Q: The target is a Rieske domain-containing protein from Catalimonadaceae.

Target sequence: MKHIRLIMFASFSLKSKGLLSTLFLVSASFLLESCESDALYDPIPYVLVDETINLNNQEYLPLQRDGGYVEIIGGWKGILIYRENANTYRAFEKASPHRTDEVCAEIFVDPSGFFIKEGCDNSVYDFQGNPAGGVSQIPLRQYATQLDGRFLHIFNLN

Starting minibinder sequence: NAGRPPTPEELLALGRFAASVWKQALHKGIRDVEEIQEIARKILVDSVYSDEEIDRAVEEIARAQ

This is the structural model for those sequences.
Amino acid sequence: MKHIRLIMFASFSLKSKGLLSTLFLVSASFLLESCESDALYDPIPYVLVDETINLNNQEYLPLQRDGGYVEIIGGWKGILIYRENANTYRAFEKASPHRTDEVCAEIFVDPSGFFIKEGCDNSVYDFQGNPAGGVSQIPLRQYATQLDGRFLHIFNLN
Amino acid sequence: NAGRPPTPEELLALGRFAASVWKQALHKGIRDVEEIQEIARKILVDSVYSDEEIDRAVEEIARAQ
């Protein structure tokens, strides 16, 4: 077993040479692991979204006031619709943009109504779909909206 | 990535976040800055964000008043 003359004494050697070297390698590893934002691919599969809602229907009554929101069936885990003003609606995919394989990995409006929260780790988003405190995580997936009279169309951004 | 200063893009994102919080507060008739900051902090404390990120977000709410 000549080749197993065990660079185990290389690990011993590493101890003696490399207190600083070992600290740098460990630090570099932490930095690489801290590139989670770069490793945060959008894990949500593509799904066709082509929804139309009648804003006069009673179930969409919250969308008659600014700051109102509803949830609809559609997309991967559902769609959160938010009214910013009478001419501006936003539609967010309810699947978490960074953890879609877990049951808890969906977004919802928190009980205070101030934030959108993620159910697994309590990641927080504003009503423009951006993470709280800036850029530590990827934004929510959004769908396009188009208002045509009393009808709101929700469809894939392209 | 430990504690580096925010980039200009990060500062703009922080301003947009604070403005969004103010819009939600006003929809609810809440105008007291300290009350809004306390609500935001209670929600953010158990999040993935660092204490430093939370402090910046809470401070920006006051600045964006």

A: Every complex described here is modeled and every binding outcome predicted, not measured.

Q: What happens with K28→I and I43→Y in the binder?

A: K28, on helix 1, hydrogen-bonds to the backbone of target S112 and rests against G113 and F114. The binder's I43, on helix 2, contacts target D110, F115 and K117. The pair is predicted to diminish binding, so the starting design remains the baseline. No reliable binding arrangement emerges. Isoleucine lacks lysine's hydrogen-bonding tip and tyrosine may crowd its neighbors, but either replacement could be responsible.

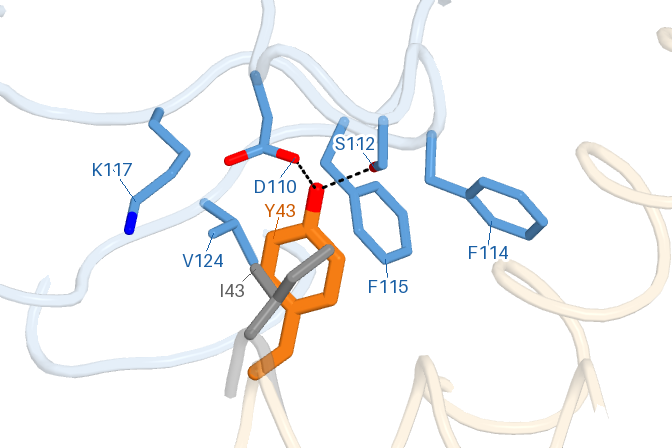
I43→Y near target D110, F115 and K117, with the old side chain gray, the new one orange and target residues blue. The close-ups each come from a single predicted structure, whose polar contacts are dashed; some don't hold up in repeat predictions, and the text doesn't count them.

Q: What about N1→F?

A: N1, at the binder's tip, has no lasting contact with the target. Predicted binding is essentially unchanged, and the baseline stays. Phenylalanine finds no partner either, probably because it lies too far from the interface.

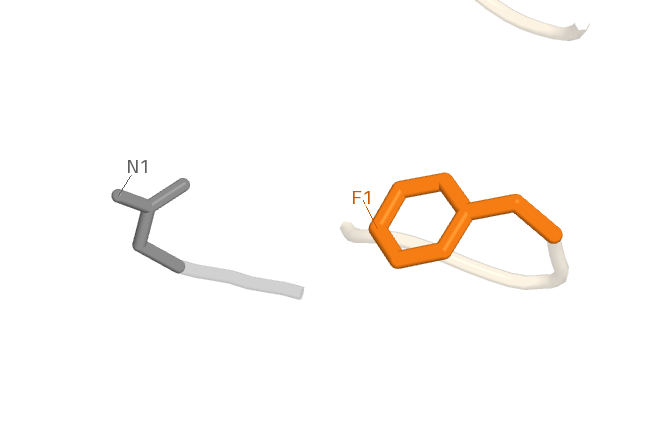
N1→F, with no target residue near enough to draw.

Q: How does Q24→F fare?

A: Q24, on helix 1, hydrogen-bonds to target Y82 and nestles against F114 and F127. This replacement is predicted to diminish binding and is dropped. The variant's placement is uncertain. Aromatic neighbors might seem to invite another ring, but phenylalanine is bulkier and cannot keep the hydrogen bond, which may explain the loss.

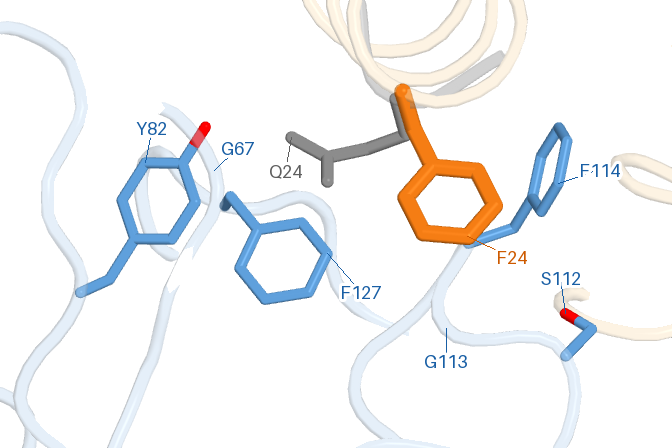
Q24→F overlaid on the baseline pose, near target Y82, F114 and F127.

Q: And E10→D?

A: E10 sits early in helix 1, without a steady target partner. Binding is predicted to stay about level, so E10 remains. Aspartate keeps the charge and likewise finds no partner. Elsewhere, binder Q24 gains packing against target Y82, and binder S47 against target N122, with no evident benefit.

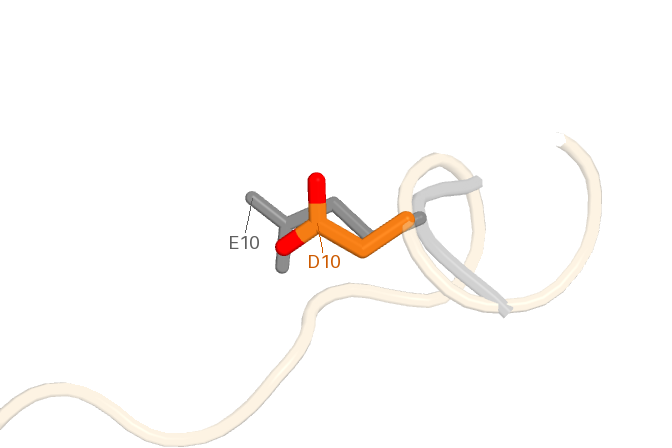
E10→D, with no target residue within drawing range.

Q: What comes of A25→M with I43→K?

A: A25, on helix 1, touches target F114, while binder I43 lies against target D110, F115 and K117. Together the replacements are predicted to diminish binding sharply, and neither is kept. The variant has no well-defined position on the target. Methionine may overfill alanine's space, and lysine puts a charge beside the target's nonpolar F115 and positive K117, though the two effects cannot be separated.

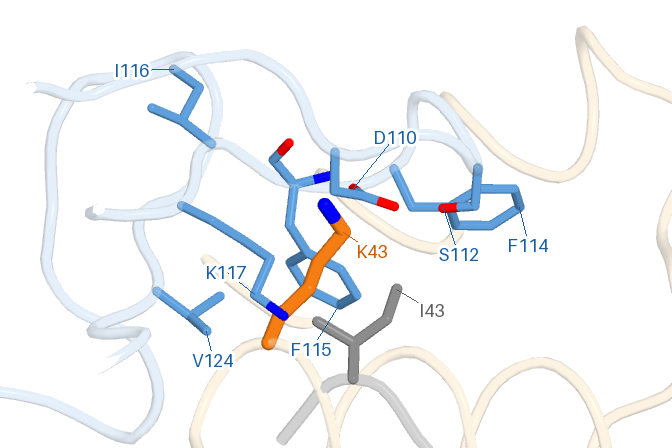
I43→K overlaid on the baseline pose, near target D110, F115 and K117.

Q: Suppose the variant carries A25→I and Y49→F?

A: A25 contacts target F114. The binder's Y49, in the loop after helix 2, leans on target V124 and hydrogen-bonds to the backbones of V124 and A132. Predicted binding is greatly diminished, leaving the baseline in place. The new contacts are unresolved. Branched isoleucine may fit poorly against target F114, and phenylalanine lacks tyrosine's hydrogen-bonding hydroxyl; either or both could matter.

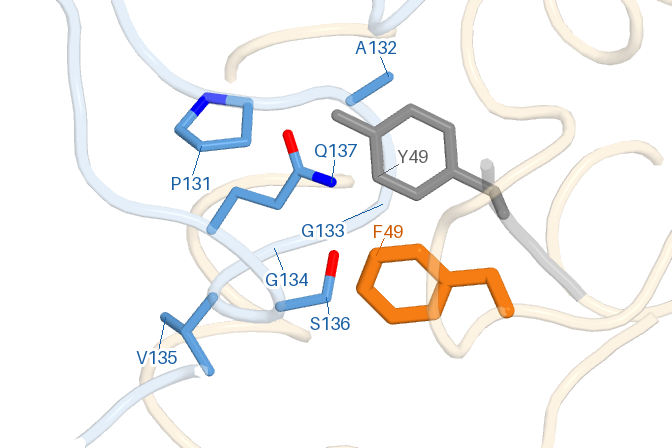
Y49→F overlaid on the baseline pose, near target A132, G133 and G134.

Q: What do N1→G and I43→L do?

A: N1 has no stable partner, whereas I43 meets target D110, F115 and K117. The variant is predicted to diminish binding and is set aside. It cannot be placed with confidence. Leucine is just as nonpolar but branches differently, so shape may matter at position 43, although an effect of the glycine is not excluded.

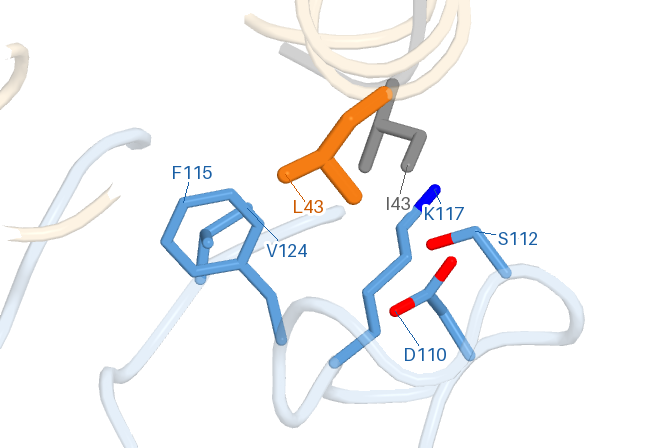
I43→L beside target D110, F115 and K117.

Q: How about N1→F together with D46→Y?

A: N1 makes no regular contact, and D46, on helix 2, only grazes target N122. The prediction is diminished binding, so the baseline holds. No dependable pose shows where the tyrosine goes. Since N1→F alone is neutral, D46→Y is the likelier cause, perhaps through added bulk or the loss of a negative charge near target K117.

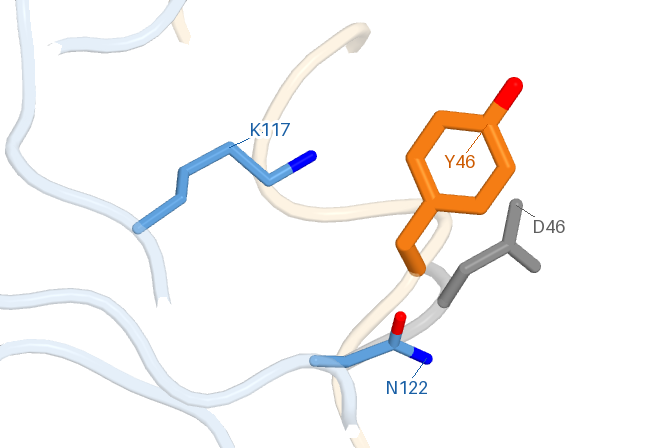
D46→Y beside target K117 and N122.

Q: What follows from R16→I?

A: R16, on helix 1, brushes target D126 and N130. Isoleucine here is predicted to diminish binding, and arginine stays. The variant's binding geometry is unclear. Despite its light contact, the long, positive arginine may supply an attraction to target D126 that isoleucine cannot.

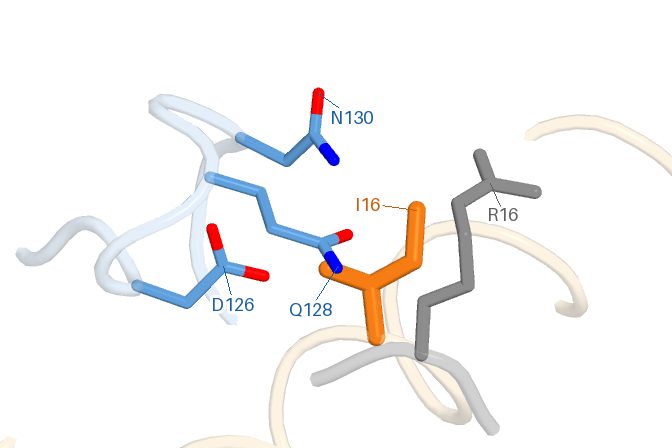
R16→I overlaid on the baseline pose, near target D126, Q128 and N130.

Q: And D32→S with K42→A?

A: Neither D32, in the loop between helices 1 and 2, nor K42, on helix 2, consistently touches the target. The pair is predicted to boost binding greatly and becomes the baseline.

The new residues also stay off the interface. Binder F17 gains contact with target V124, while binder V21 loses target F115, and binder A25 and I30 lose target F114. These shifts do not explain the gain. Alanine may stabilize helix 2 and serine may suit the turn leading into it, but neither can be credited alone.

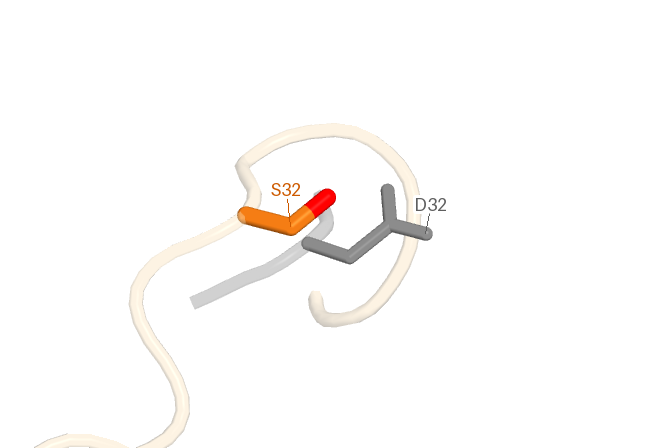
D32→S, with no target residue close enough to show.

Q: What does K23→D do to this baseline?

A: K23, on helix 1, forms a salt bridge with target E84. Reversing its charge is predicted to diminish binding severely, so lysine is retained. The variant settles into no trustworthy pose. Aspartate probably turns an attraction into repulsion between two acidic side chains.

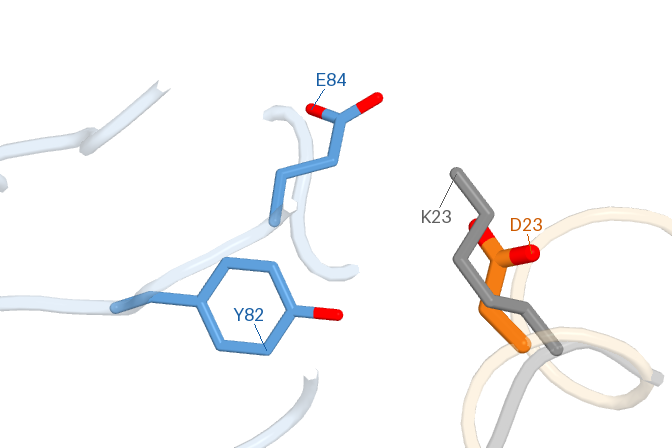
K23→D overlaid on the baseline pose, near target Y82 and E84.

Q: What about I39→E?

A: I39, on helix 2, presses against target F114. Binding is predicted to diminish steeply, and the replacement is discarded. The resulting contacts are uncertain, but glutamate would likely pay to shed water beside a phenyl ring that offers its charge no partner.

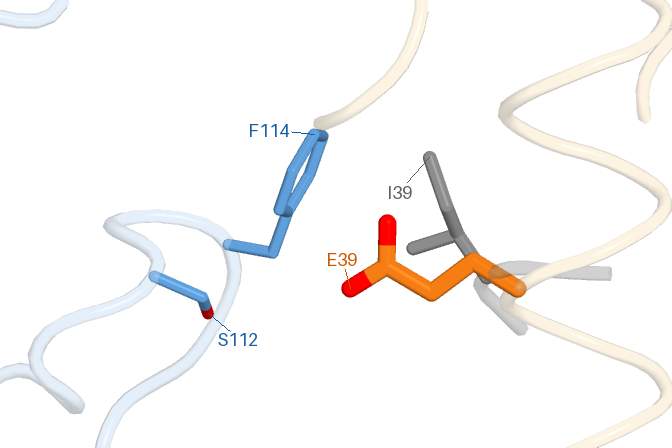
I39→E overlaid on the baseline pose, near target S112 and F114.

Q: How does S47→N turn out?

A: S47, at the end of helix 2, has no persistent target contact. Asparagine is predicted to boost binding and joins D32→S and K42→A in the baseline.

N47 hydrogen-bonds to target K117, plausibly because its amide reaches farther than serine's hydroxyl. On helix 1, A13 and R16 gain packing against target A132, and binder R16 hydrogen-bonds to the backbone of target P131. Binder F17 loses contact with target V124 and D126. The benefit may therefore reflect both the new bond and an adjusted fit.

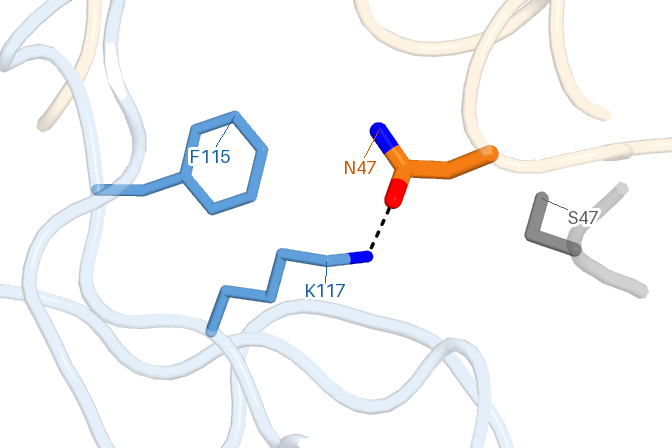
S47→N beside target F115 and K117.

Q: What happens with H27→N and A57→G?

A: H27, on helix 1, lies against target D66 and G67; binder A57, on helix 3, has no steady target partner. This variant is predicted to diminish binding markedly and is not carried forward. Its placement is unresolved. Asparagine may cover less surface than the histidine ring, and glycine may loosen helix 3, but their shares are unknown.

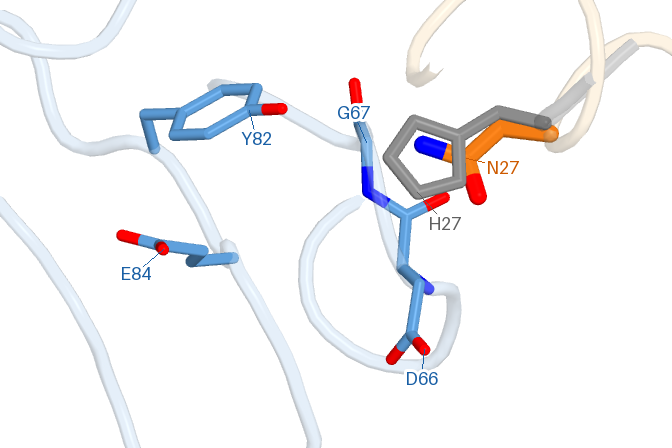
H27→N beside target D66, G67, Y82 and E84.

Q: And V48→D?

A: V48, in the loop after helix 2, makes no sustained contact with the target. Predicted binding diminishes greatly, so valine stays. Aspartate only skims target N122, which hardly explains the loss. The charge might disturb the binder's own packing or the loop between N47 and Y49.

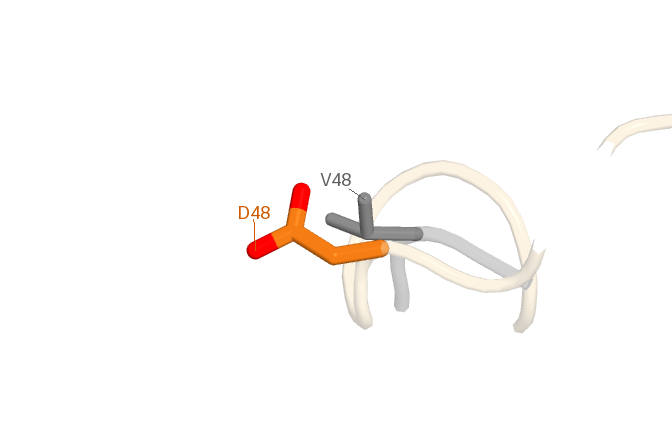
V48→D, with no target residue near enough to appear.

Q: What results from H27→N paired with D46→E?

A: H27 contacts target D66 and G67, while binder D46 has no steady partner in this baseline. The combination is predicted to diminish binding strongly and is dropped. N27 still touches target D66 and G67, and binder E46 remains unengaged, but the binder sits differently on the target. Both variants containing H27→N fare badly, suggesting that the ring matters, though neither isolates it.

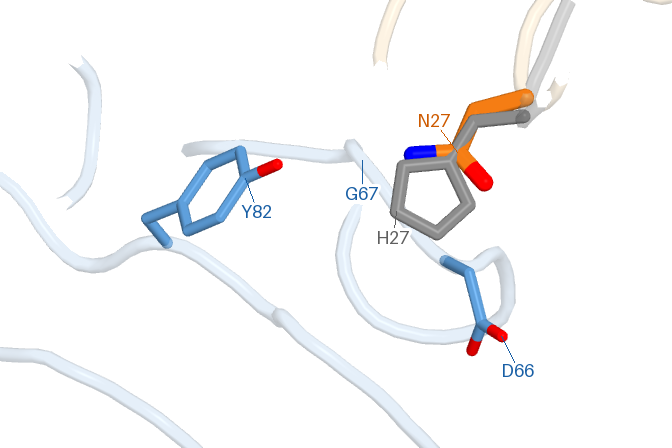
H27→N near target D66, G67 and Y82, with the baseline binder overlaid on the new pose.

Q: What does Y49→F do alone?

A: In this baseline, Y49 rests against target N122 and G134 and hydrogen-bonds to their backbones. The replacement is predicted to diminish binding drastically, so tyrosine remains. No convincing pose emerges. Because only the hydroxyl is removed, its hydrogen bonds probably help anchor this loop.

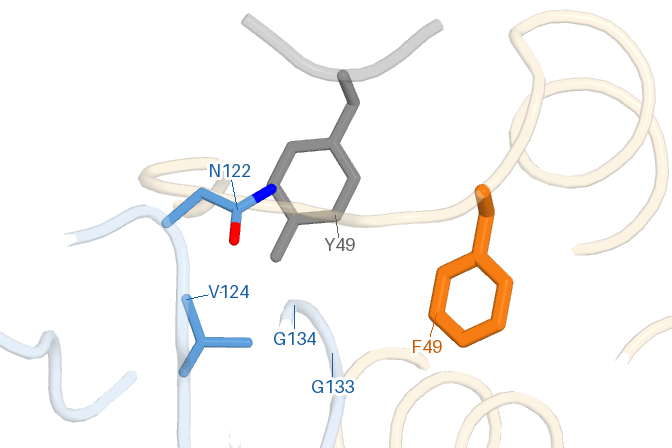
Y49→F overlaid on the baseline pose, near target N122, V124 and G134.

Q: Which design is best overall?

A: The one carrying D32→S, K42→A and S47→N: NAGRPPTPEELLALGRFAASVWKQALHKGIRSVEEIQEIARAILVDNVYSDEEIDRAVEEIARAQ

Together these replacements are predicted to boost binding greatly over the start, and the interface is modeled with confidence.

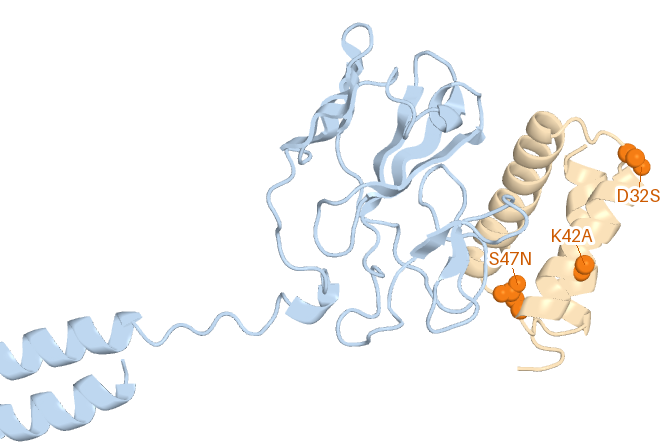
The whole final complex, with the target pale blue, the binder pale orange and side chains that differ from the start as orange spheres.

Q: What does this target want from a binder?

A: The predictions favor a closely fitted, nonpolar cover for target F114 and F115. In the best design, binder V21, A25, K28, I39 and I43 all meet F114, and I43 also reaches F115. Position 39 appears to need a nonpolar side chain. Small alanine at 25 and isoleucine at 43 also look preferable, though that evidence comes from paired replacements.

Around this patch, they favor matched polar groups: positive K23 for target E84, the Q24 amide for target Y82, the N47 amide for target K117, long R16 for the backbone of target P131, and the Y49 hydroxyl for the backbones of target N122 and G134. Histidine at binder position 27 probably suits target D66 and G67. Away from direct contact, they favor binder S32 and A42 together.

They disfavor acidic residues at binder positions 23, 39 and 48, and nonpolar substitutes for the hydrogen-bonding side chains at 16, 24 and 49, even one as similar as phenylalanine is to tyrosine.